Nanobody design against a Flavobacteriales coiled coil domain-containing protein

The target is a coiled coil domain-containing protein from Flavobacteriales, possibly a single domain of it.

Target sequence: MDTNELKQKFQEQIENTKKELEILKGKAEELSGDAKAELEEKSKLLEEKLEEAEGKWDEIKDLAEDKLDDLKSDLSEFWDSAKSKLDDLF

Starting nanobody, numbered sequentially along the chain: QVQLQESGGGLVQPGGSLRLSCAASGSIISAFLFGWYRQPPGKQREWVATIVGGRSTLYADSVKGRFAISRDNAKNTVYLQMNDLKPEDTAVYYCNARTIDGESWGQGTQVTVSS

Every complex described here is a computed model, and every binding outcome is a prediction rather than a measurement.

Problem: How does the starting nanobody fare with Leu33Asp/Ser56Thr, in its CDR1 and CDR2 loops?

Solution: It is far less likely to bind, by the model, so the start remains the working design. Leu33 lay against target Ile23 and Lys27, while Ser56 only grazed the target. The variant cannot be placed reliably, but exchanging a hydrophobic contact for a charge may be costly.

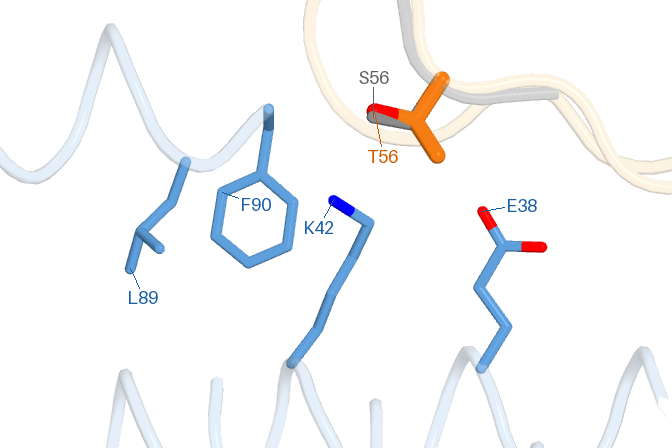
Ser56Thr overlaid on the earlier pose, with the old side chain gray, the new one orange, and target Glu38, Lys42, Leu89 and Phe90 blue. These views use one predicted model apiece and draw its polar contacts as dashes; the text goes by what most predictions agree on, which may be fewer bonds.

Problem: What does Gly53Arg/Ser56Thr do in CDR2?

Solution: The pair is predicted to improve binding and becomes the working design. Where glycine offered almost nothing, Arg53 forms a salt bridge with target Glu20 and rests on target Phe90. Thr56, a methyl group larger than serine, now meets target Lys42 and Phe90 more fully, and binder Arg55 gains a salt bridge to target Asp88. These gains apparently outweigh losses that include binder Tyr37's hydrogen bond to target Glu30.

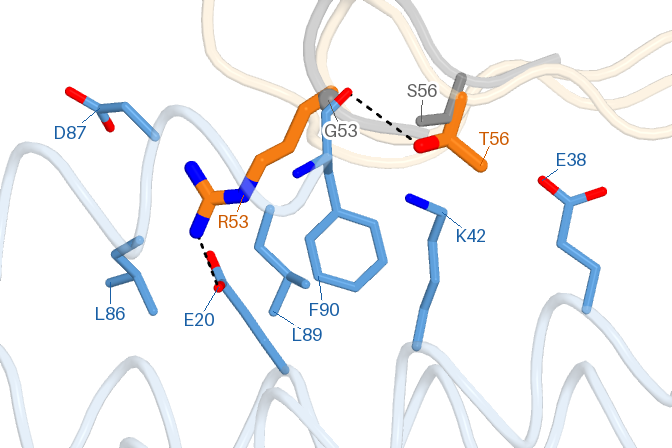
Gly53Arg/Ser56Thr with target Glu20, Lys42 and Phe90.

Problem: What follows from Phe32Arg/Arg53Leu/Thr56Ile/Ile100Phe, spread over all three CDRs?

Solution: Predicted binding is greatly impaired, and the edits are dropped. No dependable complex emerges, so any cause is inferred. Leu53 cannot keep the salt bridge to target Glu20, and Arg32 puts a charge where phenylalanine covered the hydrophobic target residues Ile23 and Leu24.

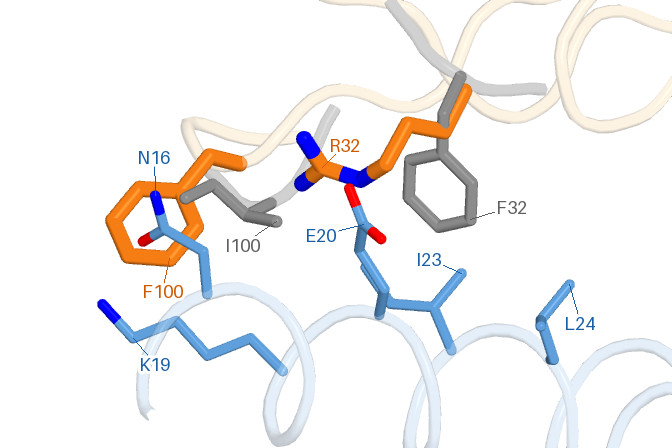
Phe32Arg/Ile100Phe overlaid on the earlier pose, with target Asn16, Lys19, Glu20, Ile23 and Leu24.

Problem: How do two added lysines, Leu58Lys/Thr99Lys in CDR2 and CDR3, affect the design?

Solution: The model finds this variant much less likely to bind, and it is set aside. Leu58 sat against target Ala35, Glu38 and Leu39, whereas Thr99 only brushed target Ile23. Lysine may suit that partly hydrophobic patch poorly despite the nearby glutamate, though the variant's placement is too uncertain to tell.

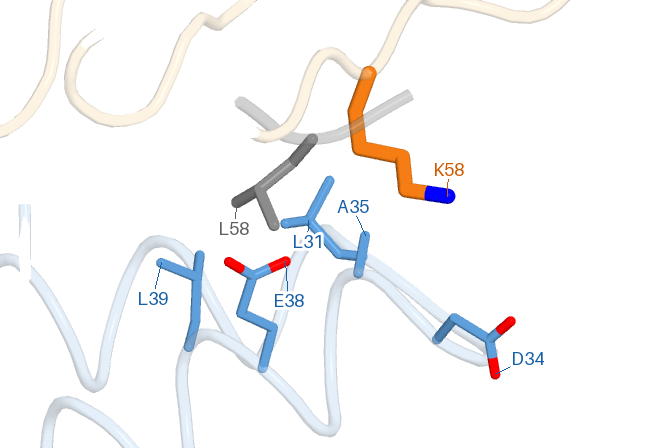
Leu58Lys with target Ala35, Glu38 and Leu39.

Problem: What is the effect of Phe32Ile/Thr50Glu/Arg53Ile/Thr56Arg, in CDR1 and CDR2?

Solution: It is predicted to impair binding, so the working design stands. Ile32 keeps phenylalanine's partners, and Glu50 and Arg56 make new salt bridges to target Lys27 and Glu38, respectively. However, binder positions 53 and 55 lose theirs to target Glu20 and Asp88, and binder Leu58 leaves target Leu39. The new charge pairs seem not to repay those losses.

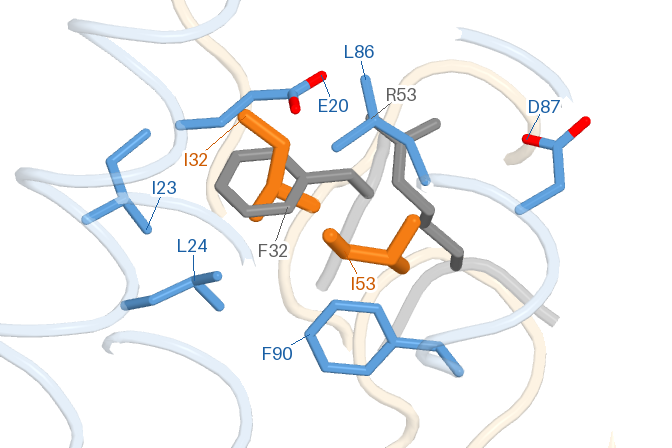
Phe32Ile/Arg53Ile with target Glu20, Ile23, Leu24 and Phe90.

Problem: How does Phe32Trp/Arg53Phe/Arg98Lys/Ile100Val, involving every CDR, compare with the working design?

Solution: It is far less likely to bind, by the model, and is discarded. Phenylalanine cannot replace Arg53's charge pairing with target Glu20, and tryptophan may crowd the site at target Ile23 and Leu24. Without a trustworthy structure, no single edit can be blamed.

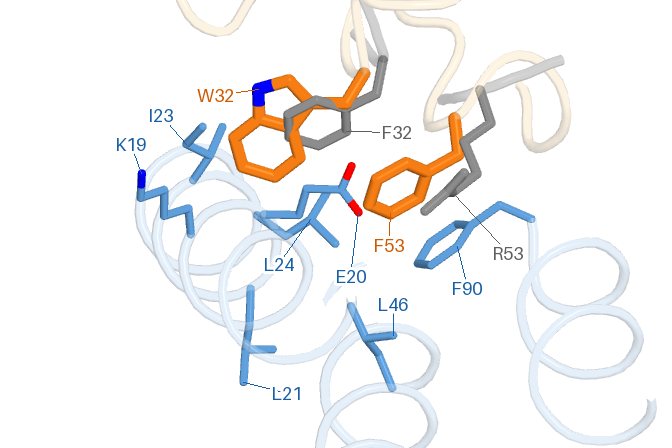
Phe32Trp/Arg53Phe overlaid on the earlier pose, with target Glu20, Ile23, Leu24 and Phe90.

Problem: What happens with the neighboring CDR2 edits Gly54Arg/Arg55His?

Solution: Predicted binding improves, and both edits are carried forward. Gly54 scarcely reached target Phe90, but Arg54 makes a backbone hydrogen bond with it and a salt bridge with target Asp87. His55 gives up the bridge to target Asp88, yet stays against target Phe90 and hydrogen bonds to its backbone and that of Asp87. Binder Tyr37 also regains target Glu30. The pair probably fits the target's acidic C-terminal end more closely.

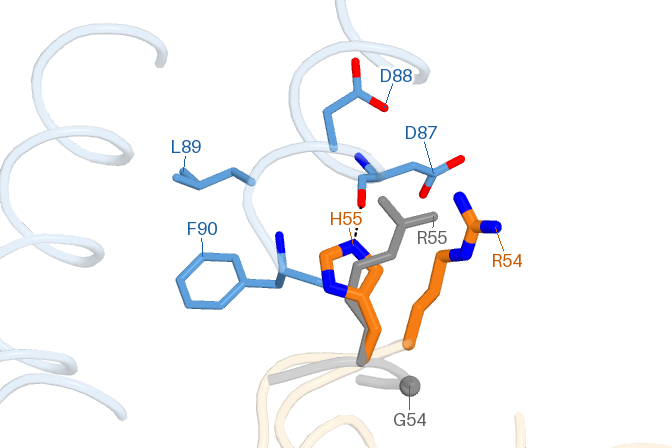
Gly54Arg/Arg55His with target Asp87, Asp88 and Phe90.

Problem: Across the three CDRs, what does Leu33Met/Thr56Lys/Thr57Ser/Arg98Gly do?

Solution: It is predicted to impair binding severely and is not kept. Met33 gains contact with target Leu24 and Lys27, and Lys56 trades a hydrogen bond to target Lys42 for a salt bridge to target Glu38. Ser57 makes no lasting contact, Gly98 loses arginine's hold on target Ile23, and binder Trp47 and Thr50 no longer press against target Lys27. That lost packing may outweigh the gains.

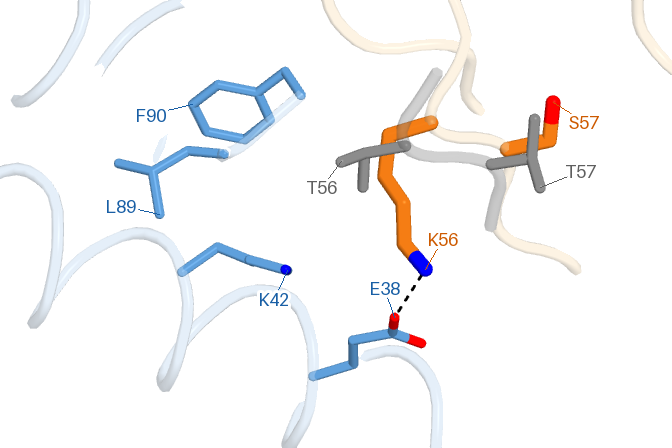
Thr56Lys/Thr57Ser with target Glu38, Lys42 and Phe90.

Problem: How does the design respond to Thr50Lys/Tyr59Phe in CDR2?

Solution: Binding becomes much less likely in the model, leaving the working design unchanged. Thr50 hydrogen bonded to target Lys27, while Tyr59 only skimmed target Ala35. The variant has no reliable placement, but a lysine at position 50 would plausibly crowd and repel the target's lysine.

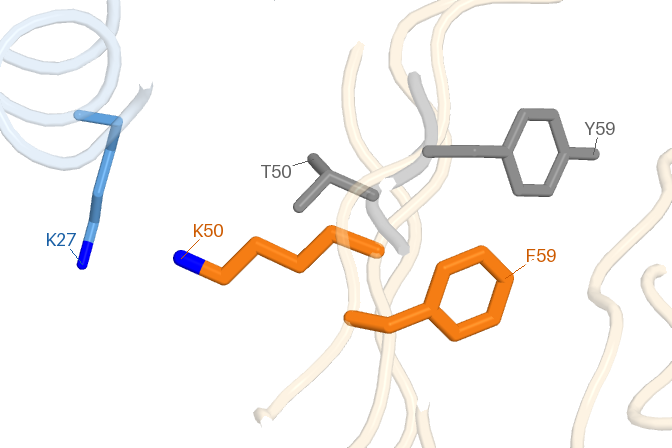
Thr50Lys/Tyr59Phe with target Lys27.

Problem: What results from Phe32Leu/Phe34Leu/Ile100Val/Gly102Ser, in CDR1 and CDR3?

Solution: This variant is more likely to bind, by the model, and becomes the working design. Leu32 retains contact with target Glu20, Ile23 and Leu24. Val100, although smaller than isoleucine, keeps target Asn16 and Lys19 and adds Glu20 and Ile23, suggesting that compact side chains settle closer to this helix. Binder positions 34 and 102 make no consistent target contact before or after, so any contribution from them is probably indirect.

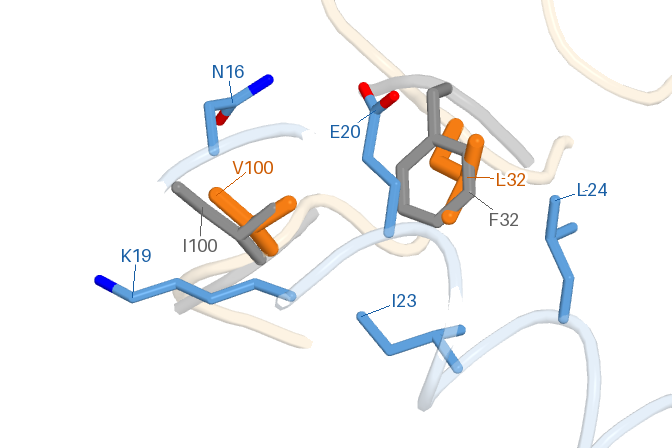
Phe32Leu/Ile100Val with target Asn16, Lys19, Glu20, Ile23 and Leu24.

Problem: What does Leu32Met/Thr56Ile, in CDR1 and CDR2, change?

Solution: The pair is predicted to impair binding and is dropped. Met32 touches the same target residues as leucine. Ile56 lies against target Lys42 and Phe90 but lacks the hydroxyl with which threonine can hydrogen bond to that lysine. The missing bond or methionine's greater flexibility could be responsible.

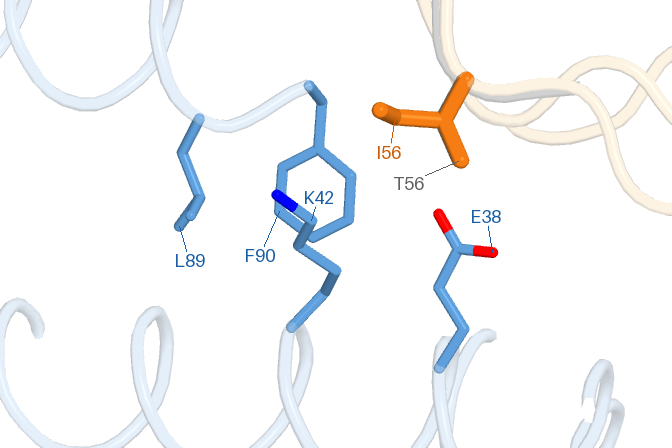
Thr56Ile with target Lys42 and Phe90.

Problem: In the same two loops, how does Leu33Asp/Thr56Met fare?

Solution: The model rates it less likely to bind, and the working design stays. Asp33 still touches target Lys27 but forms no salt bridge. Met56 spreads across target Glu38, Leu39, Lys42 and Phe90 while losing the hydrogen bond to Lys42. Target Lys27 also loses contact with binder Trp47 and now lies near the like charge of binder Arg98. Broader packing at position 56 appears insufficient to compensate.

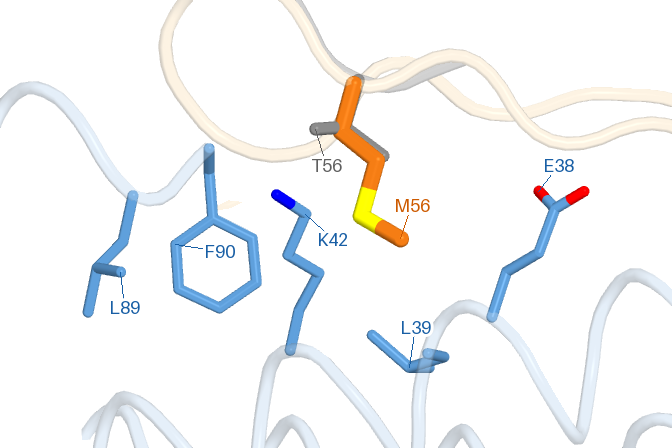
Thr56Met with target Glu38, Leu39, Lys42 and Phe90.

Problem: What comes of Leu32His/His55Arg, which alters CDR1 and restores a CDR2 arginine?

Solution: Predicted binding is impaired, so neither edit is kept. His32 gains a hydrogen bond to target Glu20 but loses leucine's contact with target Leu24. Arg55 recovers the salt bridge to target Asp88, giving up histidine's packing against target Phe90 and its bonds to the target backbone. The surrendered contacts seem to be worth more than the new ones.

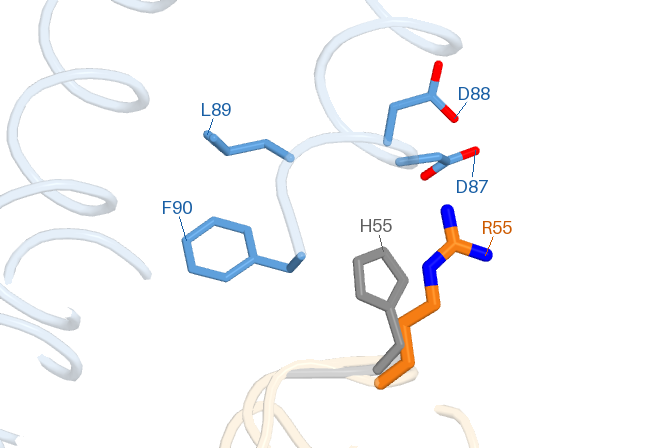
His55Arg with target Asp87, Asp88 and Phe90.

Problem: How does Leu32Phe/Arg53Leu, in CDR1 and CDR2, compare?

Solution: It is far less likely to bind, by the model, and is set aside. Phe32 has the same partners as leucine. Leu53 still reaches target Phe90 but loses target Leu86 and the salt bridge to target Glu20, and binder His55 loses its bond to the backbone of target Phe90. Arg53 may matter because it spans two separate parts of the target chain.

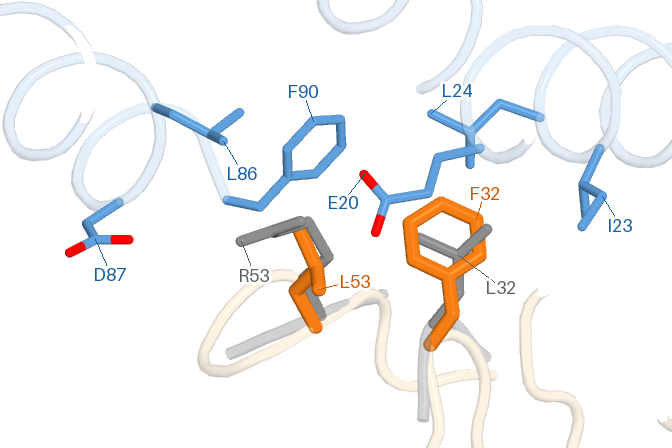
Leu32Phe/Arg53Leu with target Glu20, Leu24, Leu86 and Phe90.

Problem: What if the same CDR1 edit has a different CDR2 partner, as Leu32Phe/Arg54Lys?

Solution: The variant is predicted to impair binding and is not adopted. Phe32 again keeps leucine's partners, while Lys54 preserves the salt bridge to target Asp87 without arginine's packing against it. Either edit could contribute. Because the previous variant shares Leu32Phe and falls further, Arg53Leu appears costlier than Arg54Lys.

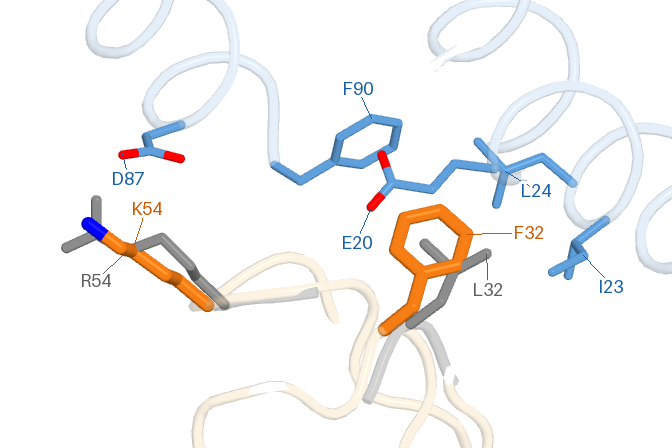
Leu32Phe/Arg54Lys with target Glu20, Ile23, Leu24 and Asp87.

Problem: What is the outcome of Val52Pro/Arg54Ser/Thr99Gln/Asp101Leu, in CDR2 and CDR3?

Solution: Modeled binding is greatly impaired, and the edits are discarded. Val52 rested on target Phe90 and Arg54 paired with target Asp87, whereas Thr99 and Asp101 hardly met the target. No convincing complex forms in the model, but serine cannot make the salt bridge, and proline may distort CDR2.

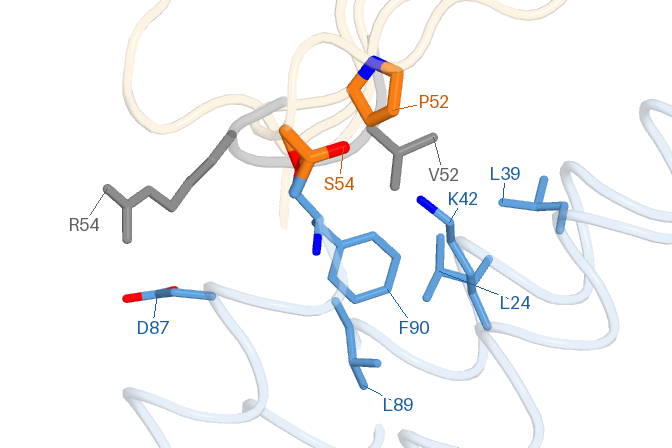
Val52Pro/Arg54Ser with target Asp87 and Phe90.

The best design overall carries Phe32Leu/Phe34Leu/Gly53Arg/Gly54Arg/Arg55His/Ser56Thr/Ile100Val/Gly102Ser. By the model, it is far more likely to bind than the start, and its interface is predicted with confidence.

Final sequence: QVQLQESGGGLVQPGGSLRLSCAASGSIISALLLGWYRQPPGKQREWVATIVRRHTTLYADSVKGRFAISRDNAKNTVYLQMNDLKPEDTAVYYCNARTVDSESWGQGTQVTVSS

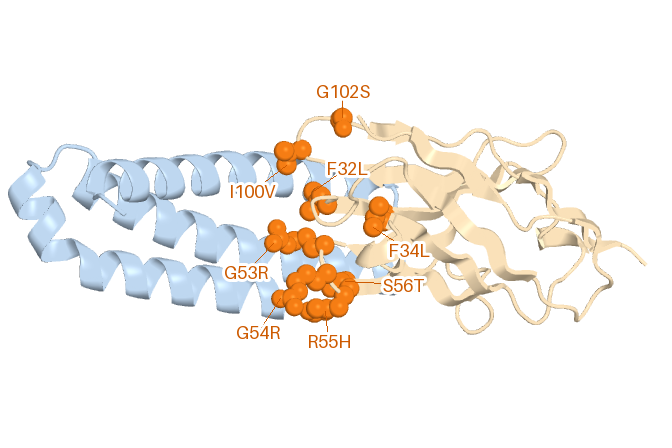
The whole final complex, with the target pale blue, the binder pale orange and the side chains that differ from the start as orange spheres.

The predictions favor a binder whose CDR2 grips the target's C-terminal end around Phe90. Arg53 links target Glu20 to Leu86 and Phe90, Arg54 pairs with target Asp87, and His55 hydrogen bonds to the target backbone. Val52 adds hydrophobic contact, and the small, polar Thr50 and Thr56 bond to target Lys27 and Lys42, respectively.

Along the target's helices, modest aliphatic side chains are favored: Leu32 against target Ile23 and Leu24, Val100 between target Asn16 and Ile23, Leu33 against target Lys27, and Leu58 against target Ala35 and Leu39. The unedited framework contributes too, with Tyr37 bonding to target Lys27 and Glu30, Trp47 covering target Lys27, Leu31 and Ala35, and Lys64 pairing with target Asp34.

The predictions argue against hydrophobic replacements for Arg53, longer or nonpolar replacements for Thr56, and new charges at binder positions 32, 33, 50 or 58. An added salt bridge does not ensure a predicted gain when existing contacts are lost. Since every variant combines edits, these preferences for individual positions remain inferences.